A binder for this site on the ribosomal silencing factor RsfS from Clostridia faced a mixed chemical problem. Aromatic and aliphatic side chains, which favor burial, lay among charged groups and exposed backbone, which need polar partners once they give up their water.

The target sequence was: MESNQNLAEEIGRLIDSKKGDDIVILDLRGISSVADYFVIASGNSDRQVVAIADHVEDELAKHGIYSKYKDGMKTGRWVVIDYHDILVHIFHKEERDYYNLERLWNDAKKIVLTVDSKGSIHYN

The starting binder, a nanobody, was: QVQLVESGGGLVRTGGSLRLSCAASGSVNSDYLFKWYRQAPGLQREWIATIYDPRIQSYASSVEGRFTGSRENEETVYLYLNNLEPEDTAVYYCEVVNLRAPRSYWGQGTQVTVSS

The predicted pose of the binder on its target:
């Protein structure tokens, strides 16, 4: 339980280190069978989205944590990285507004991440 | 490969009701969600509803309270259109979206015409 939330938060830190925007963790436990958590973030360009996705995978691999698969890299408009119970969604800003996953799961517990200059997470 | 077929459109009087259906073929399961759009002549396509399961749905303000979606099973969704007005006249489209691999598929649409 706690370890999956900790992993979702670490993913949020990695996204922030590559200047990903609007980082949100949705706790879907007991709400949806698709995953325990969504980690949702935005990039300002197709290239930044791809860079964020690669960074997340590369850094987690250093700690022996491997994704099941990753898709969407060719377009850089919507990338999904599947960590089994955690789905990482990295959107170009336009696609994030179009799909609006946060609106769909409006009743889910939402954690909005802010990472300070020391790398510590602050919740809003 | 997912194929979608919308049906249930037709001609109805103001205040009437219709049930649209969207049937998916292929490997559509609980990793997918369904979206409904409509496009009136000369206008841009407008999102109107997203349906994941009976409890998890979202609606545009223009249709909230009048339109209700349901997911009959993994492969079929309905959209119940109530209290229809002439402004609801449009081709209604279904999109299915894969939440694990960012792919979506579209149907060909079904015409809804609301007469005064």
């Amino acid at each position: 339980m706690e370890s999956n939330q900790n992993l979702a938060e670490e993913i949020g830190r990695l996204i922030d280190s590559k200047k990903g925007d609007d980082i949100v963790i949705l706790d879907l436990r007991g709400i949806s069978s698709v995953a325990d958590y969504f980690v949702i973030a935005s990039g300002n360009s197709d290239r930044q989205v791809v860079a964020i996705a690669d960074h997340v995978e590369d850094e987690l691999a250093k700690h022996g944590i491997y994704s099941k698969y990753k898709d969407g890299m060719k377009t850089g408009r919507w990338v999904v990285i599947d960590y089994h119970d955690i789905l990482v969604h990295i959107f170009h800003k336009e696609e994030r507004d179009y799909y609006n996953l946060e609106r769909l799961w409006n009743d889910a517990k939402k954690i909005v991440l802010t990472v300070d200059s020391k790398g510590s997470i602050h919740y809003n | 490969q997912v194929q979608l077929v919308e049906s249930g459109g037709g001609l109805v009087r103001t205040g009437g009701s219709l049930r649209l259906s969207c049937a998916a073929s292929g490997s559509v399961n609980s990793d997918y969600l369904f979206k409904w759009y409509r496009q009136a002549p000369g206008l841009q396509r407008e999102w109107i509803a997203t349906i994941y399961d009976p409890r998890i749905q979202s609606y545009a303000s223009s249709v909230e309270g009048r339109f209700t979606g349901s997911r009959e099973n993994e492969e079929t969704v309905y959209l119940y259109l109530n209290n229809l007005e002439p402004e609801d006249t449009a081709v209604y489209y279904c999109e299915v979206v894969n939440l694990r691999a960012p792919r979506s598929y579209w149907g060909q649409g079904t015409q809804v015409t609301v007469s005064s």

All structures and changes in binding described here were computed, and none was measured in the laboratory. Numbering runs sequentially along each chain, without an antibody scheme, and residues belong to the binder unless labeled as the target's. A script chose the substitutions, and each variant was made from and compared with the best design so far, the incumbent.

The first variant was L33E+I56Q. In CDR1, L33 grazed target L101 and L104, while I56 in CDR2 lay against target I31, L104 and W105. The pair was predicted to make the nanobody bind far better, and it was carried forward. E33 now rested on target L104, and Q56 kept the isoleucine's partners. Elsewhere, K35 gained a hydrogen bond to the backbone of target Y99, while Y37, S58 and Y59 lost theirs to the target. The interface may have settled differently as a whole, but neither substitution could be credited alone.

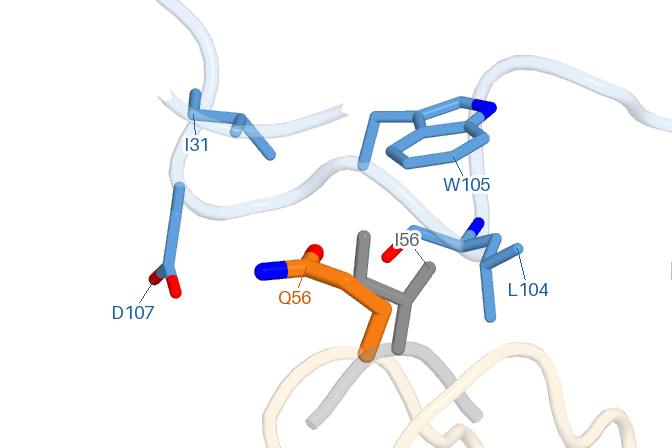
I56Q is shown with target I31, L104, W105 and D107, the old side chain in gray, the new in orange and the target's residues in blue. Each close-up shows one of several predicted models, with close polar atoms joined by dashes; the text goes by what most predictions agree on, which may be fewer bonds.

L99G removed a CDR3 side chain that leaned on target V34. It made for a far worse predicted binder, and no reliable bound arrangement emerged. Glycine offers no side chain to bury and loosens the backbone, so the loop probably lost both a hydrophobic contact and some of its shape.

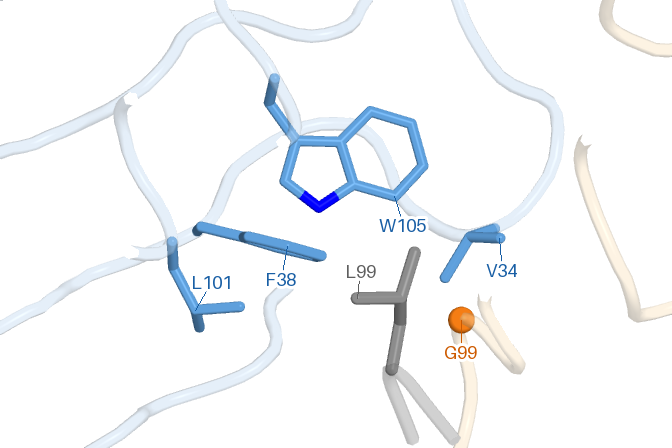
L99G is shown with target V34, F38, L101 and W105.

R100W replaced a CDR3 arginine that formed a salt bridge with target D82, hydrogen-bonded to the backbone of target V34 and lay along target L87. Compared with the incumbent, the variant was expected to bind far more weakly. It could not be placed with confidence, so its contacts were unknown. Tryptophan supplies ample surface, but it presumably could not replace the charge and flexible reach of arginine.

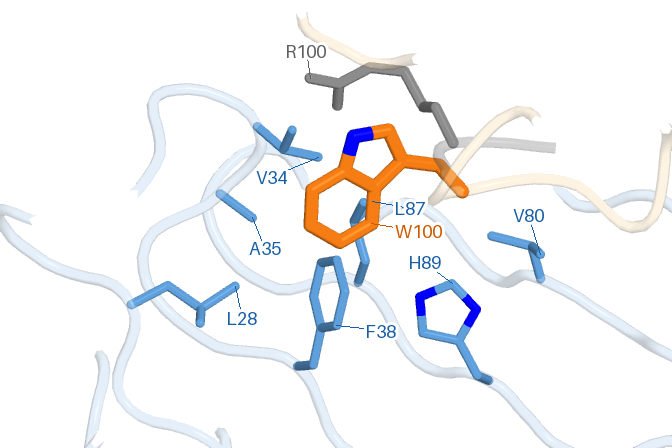
R100W is laid onto the incumbent's pose, near target V34, F38, V80 and L87.

R100F+P102N changed the same arginine together with a CDR3 proline that nestled against target D71, W78 and V80. These substitutions made the modelled binding far worse, again without a trustworthy pose. Phenylalanine cannot form a salt bridge, and asparagine lacks proline's rigid, nonpolar ring, so either loss might have been responsible.

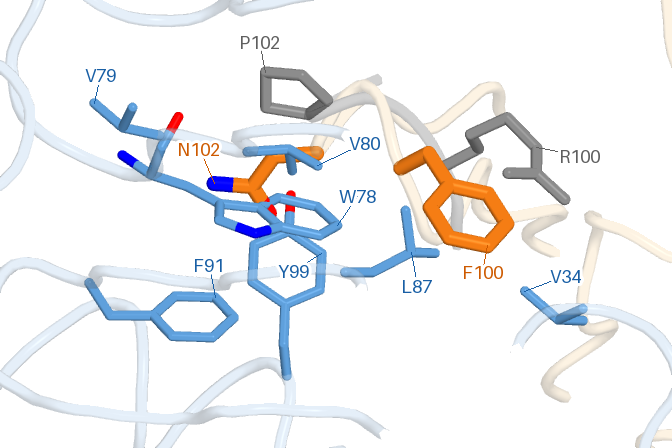
R100F+P102N is laid onto the incumbent's pose, near target V34, W78, V80 and L87.

L99H+P102M altered the leucine on target V34 and the proline on target D71, W78 and V80. The computed result was a far poorer binder whose position on the target remained uncertain. Histidine may have been too polar for the leucine's surroundings, or methionine too flexible to hold the loop, but the two effects could not be separated.

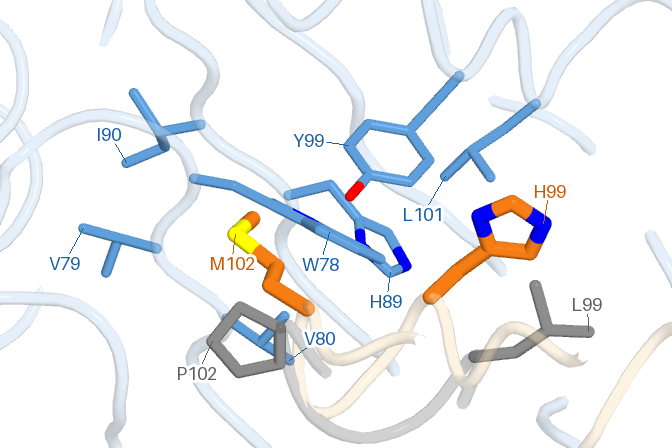
L99H+P102M is laid onto the incumbent's pose, near target W78, V80, Y99 and L101.

Y52V+Q56M fell in CDR2. Y52 hydrogen-bonded to target S32 and touched target V34, L104 and W105, while Q56 met target I31, L104 and W105. Predicted binding was far weaker than the incumbent's, and no dependable complex was obtained. A short valine plausibly could not cover the surface spanned by the aromatic ring, although the methionine may also have contributed.

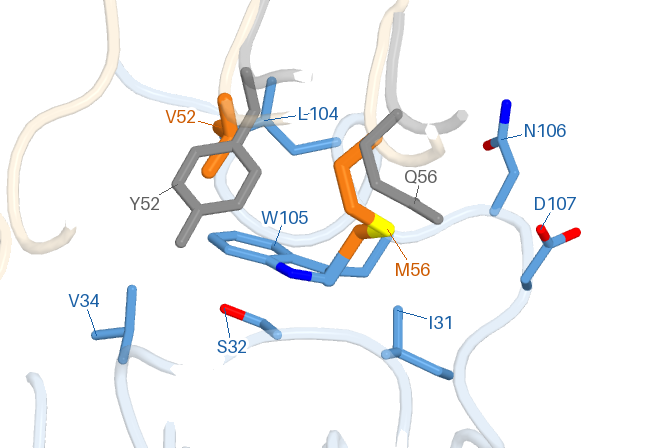
Y52V+Q56M is shown with target I31, S32, V34, L104 and W105.

K35R exchanged one cation for another in CDR1, where the lysine donated a hydrogen bond to the backbone of target Y99. The substitution was predicted to make the nanobody bind better, and the variant became the incumbent. R35 kept that bond and also pressed against target Y99. The broad, flat guanidinium group probably added enough contact to outweigh two apparent costs: its closeness to the like charge of target R103, and the loss of the bond from Y52 to target S32.

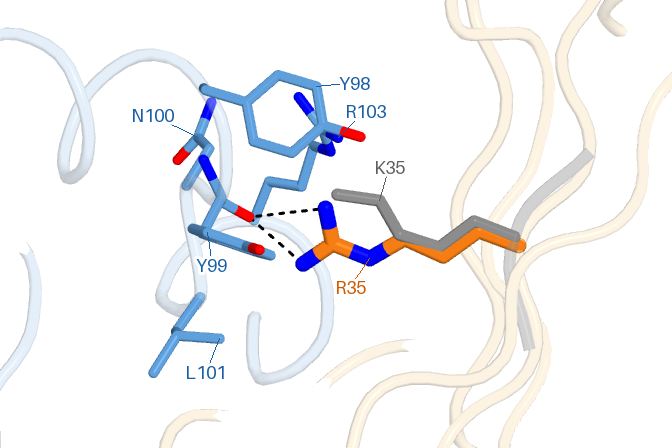
K35R is shown with target Y98, Y99 and R103.

V97M+N98Y enlarged two CDR3 residues. V97 sat against target W78 and Y99, whereas N98 only brushed target W78. The pair made for an essentially unchanged predicted binder and was not kept. M97 had the valine's partners, and the new tyrosine scarcely reached target Y69 and W78. Other contacts shifted in both directions, with R35 gaining a hydrogen bond to the backbone of target Y98 and E95 losing its bond to that residue. The added bulk seemed to find little new surface to bury.

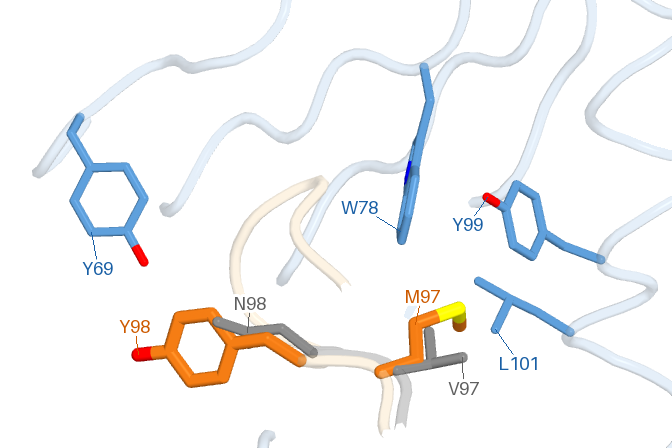
V97M+N98Y is shown with target Y69, W78, Y99 and L101.

E33L+S104P restored the original leucine in CDR1 and put a proline in CDR3. By then E33 only skimmed target L101, L104 and W105, while S104 hydrogen-bonded to target Y99. The variant was expected to bind more tightly than the incumbent and took its place. Both new residues made only faint contact, but E95 gained a hydrogen bond to target Y99, R35 gained one to the backbone of target Y98, and L99 reached target W78. Proline may have steadied the loop, or leucine may have suited the nonpolar neighborhood better than a carboxylate did.

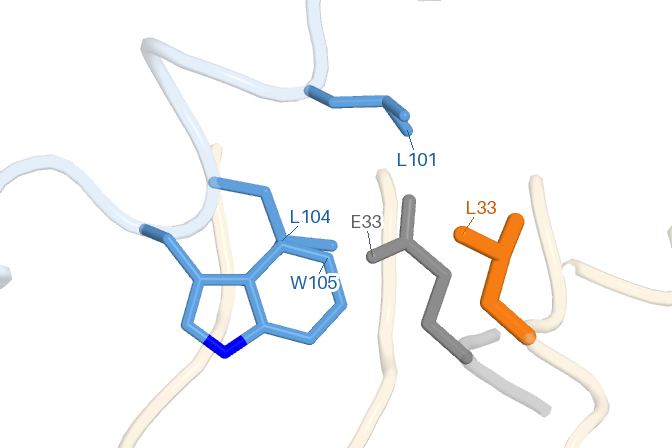
E33L is shown with target L101, L104 and W105.

Q57V+E95N changed a CDR2 glutamine at the fringe of target L104 and the CDR3 glutamate that bonded to and rested on target Y99. Together they made the computed binding worse. V57 stayed peripheral, and N95 found no lasting partner on the target. The shorter, neutral asparagine likely could not preserve the bond to the tyrosine, though a cost from the valine could not be excluded.

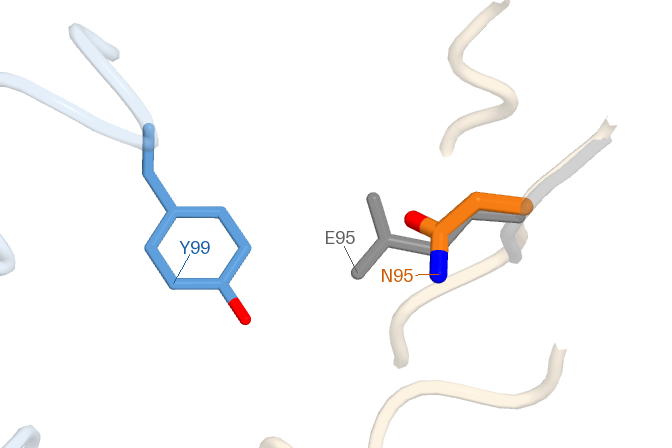
E95N is shown with target Y99.

Y52K+R100I replaced the CDR2 tyrosine on target W105 and the CDR3 arginine, which now paired with target D82, touched target L87 and bonded to the backbones of target V34 and H84. The prediction was for a worse binder. K52 still lay on target W105, but I100 made only glancing contacts with target Y69, D71, V80 and L87. Loss of the arginine's polar network was the more visible explanation, although the lysine's share was unknown.

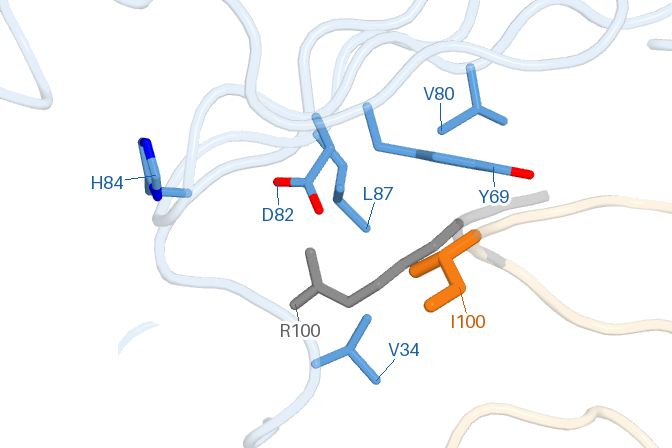
R100I is shown with target V34, D82, H84 and L87.

Q57W placed a large ring where the CDR2 glutamine had hardly met target L104. The variant was modelled as binding more weakly than the incumbent. W57 remained just as marginal, and R100 lost its close packing against target D82. These contacts did not clearly explain the decline, but the extra hydrophobic surface had found no new partner.

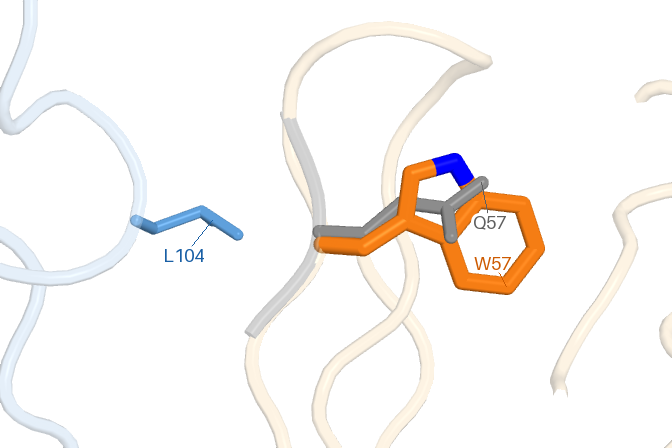
Q57W is shown with target L104.

D31I+R55K altered a CDR1 aspartate in light contact with target V34 and a CDR2 arginine that formed a salt bridge with target D107. The pair was predicted to make the nanobody bind worse. I31 settled against target V34, but K55 held no steady contact, and R100 lost its packing against target D82 and its bond to the backbone of target H84. Lysine kept the charge yet perhaps lacked arginine's reach and hydrogen-bonding geometry. The isoleucine might also have disturbed CDR3.

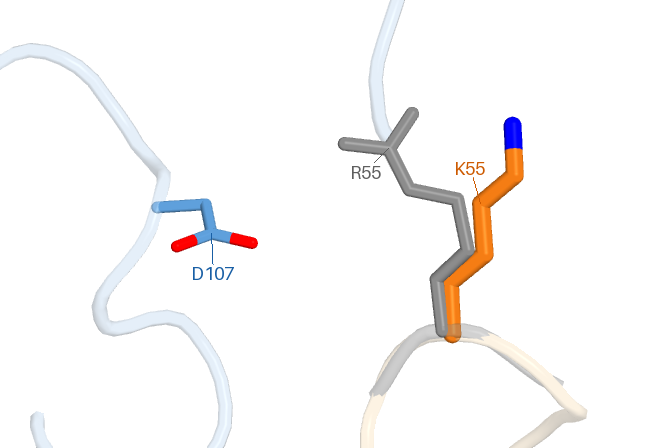
R55K is shown with target D107.

L99I+A101Y changed two CDR3 residues, the leucine now lying among target W78, L101 and W105 and the alanine against target Y69 and D71. It made for about the same predicted binding, so the incumbent stayed. I99 shifted to target V34, Y101 kept the alanine's partners, and L33 closed on target L104. R100 lost the same two contacts as in the preceding variant. Gains and losses may have balanced, with isoleucine preserving the aliphatic character of its position.

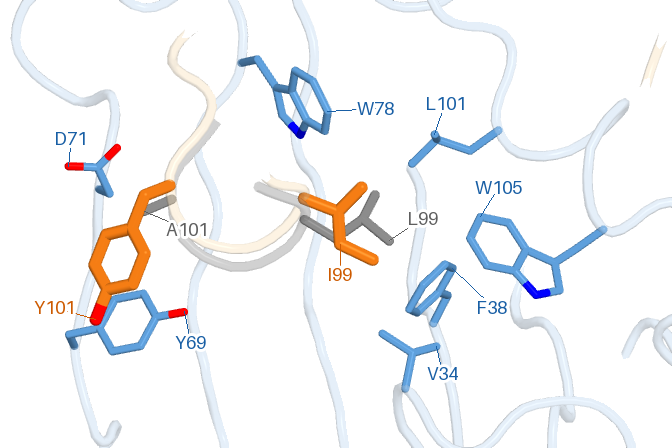
L99I+A101Y is shown with target V34, Y69, D71, W78, L101 and W105.

V97F put an aromatic ring in place of the CDR3 valine that met target W78 and Y99. Relative to the incumbent, computed binding was weaker. F97 touched the same two residues and L33 gained contact with target L104, but L99 lost contact with target W78. The rigid ring may have crowded a space that accepted valine and, in an earlier pair, flexible methionine.

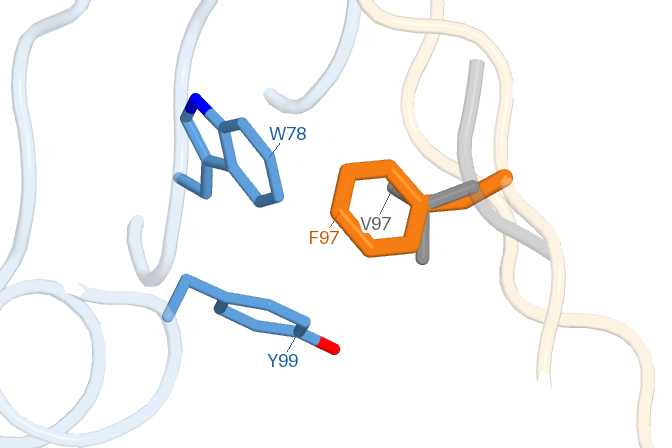
V97F is shown with target W78 and Y99.

S58M+R100G lengthened a CDR2 serine that touched target R103 and removed the arginine side chain that engaged target V34, D82, H84 and L87. The substitutions made predicted binding far worse. M58 spread over target N100, R103 and L104, while framework W47 lost contact with target R103, and G100 only grazed the target. The missing salt bridge and hydrogen bonds, along with a looser loop, probably mattered, although the methionine may have displaced a useful contact too.

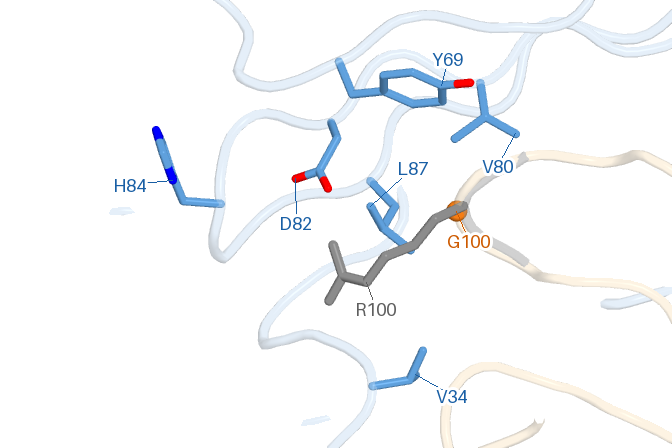
R100G is shown with target V34, D82, H84 and L87.

P102W+R103H replaced the CDR3 proline on target D71, W78 and V80 and the binder's neighboring arginine, which formed a salt bridge with target D71. The result was a worse binder in the prediction. W102 made a backbone hydrogen bond to target D71 and met target T75 and W78, but H103 scarcely reached target D71, and L99 parted from target W78. The new contacts apparently did not repay the loss of the ion pair, the proline's fit or both.

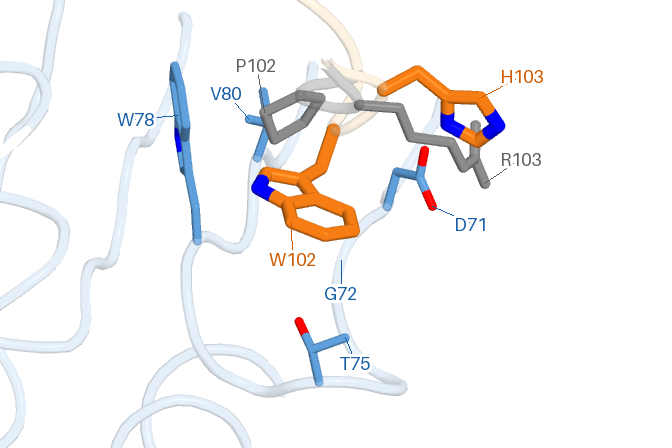
P102W+R103H is shown with target D71, T75, W78 and V80.

The best design overall was the incumbent established by E33L+S104P. Because position 33 had returned to leucine, it differed from the start by K35R+I56Q+S104P. It was predicted to bind far better than the starting nanobody, and its interface was modelled with confidence.

Its sequence was: QVQLVESGGGLVRTGGSLRLSCAASGSVNSDYLFRWYRQAPGLQREWIATIYDPRQQSYASSVEGRFTGSRENEETVYLYLNNLEPEDTAVYYCEVVNLRAPRPYWGQGTQVTVSS

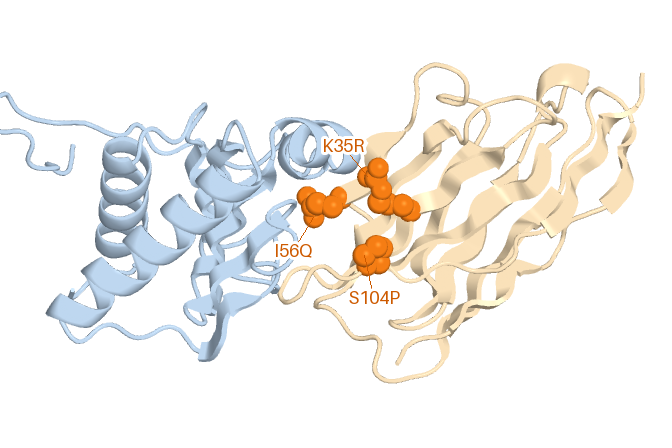
The whole final complex is shown with the target in pale blue, the binder in pale orange and the side chains that differ from the start as orange spheres.

Taken together, the predictions favored a CDR3 that combined compact nonpolar residues with well-placed charges. V97, L99 and P102 gathered around target W78, flanked by R100 and the binder's R103, which paired with target D82 and D71 respectively. R100 also bonded to the target's backbone, and every variant that replaced it fared worse, although only tryptophan was tried alone. E95 and, from CDR1, R35 supplied hydrogen bonds at target Y99. Arginine at position 35 was the one improvement isolated by a single substitution, whereas Q56 and P104 each arrived in a pair.

On the other side, the favored design covered target L104 and W105 with T50, an aromatic Y52 and Q56, and offered target D107 a salt bridge from R55 and a hydrogen bond from Q56. Framework Y37 and W47, which were never varied, met target Y98 and R103.

The predictions argued against glycine at position 99, phenylalanine at 97 and tryptophan at 57 or 100. Less certainly, since the substitutions came in pairs, they also argued against replacing the binder's Y52, R55, E95, P102 or R103. They favored moderate aliphatic side chains against the target's aromatic rings and long hydrogen-bond donors at its carboxylates and backbone, while no variant that added an aromatic ring improved computed binding.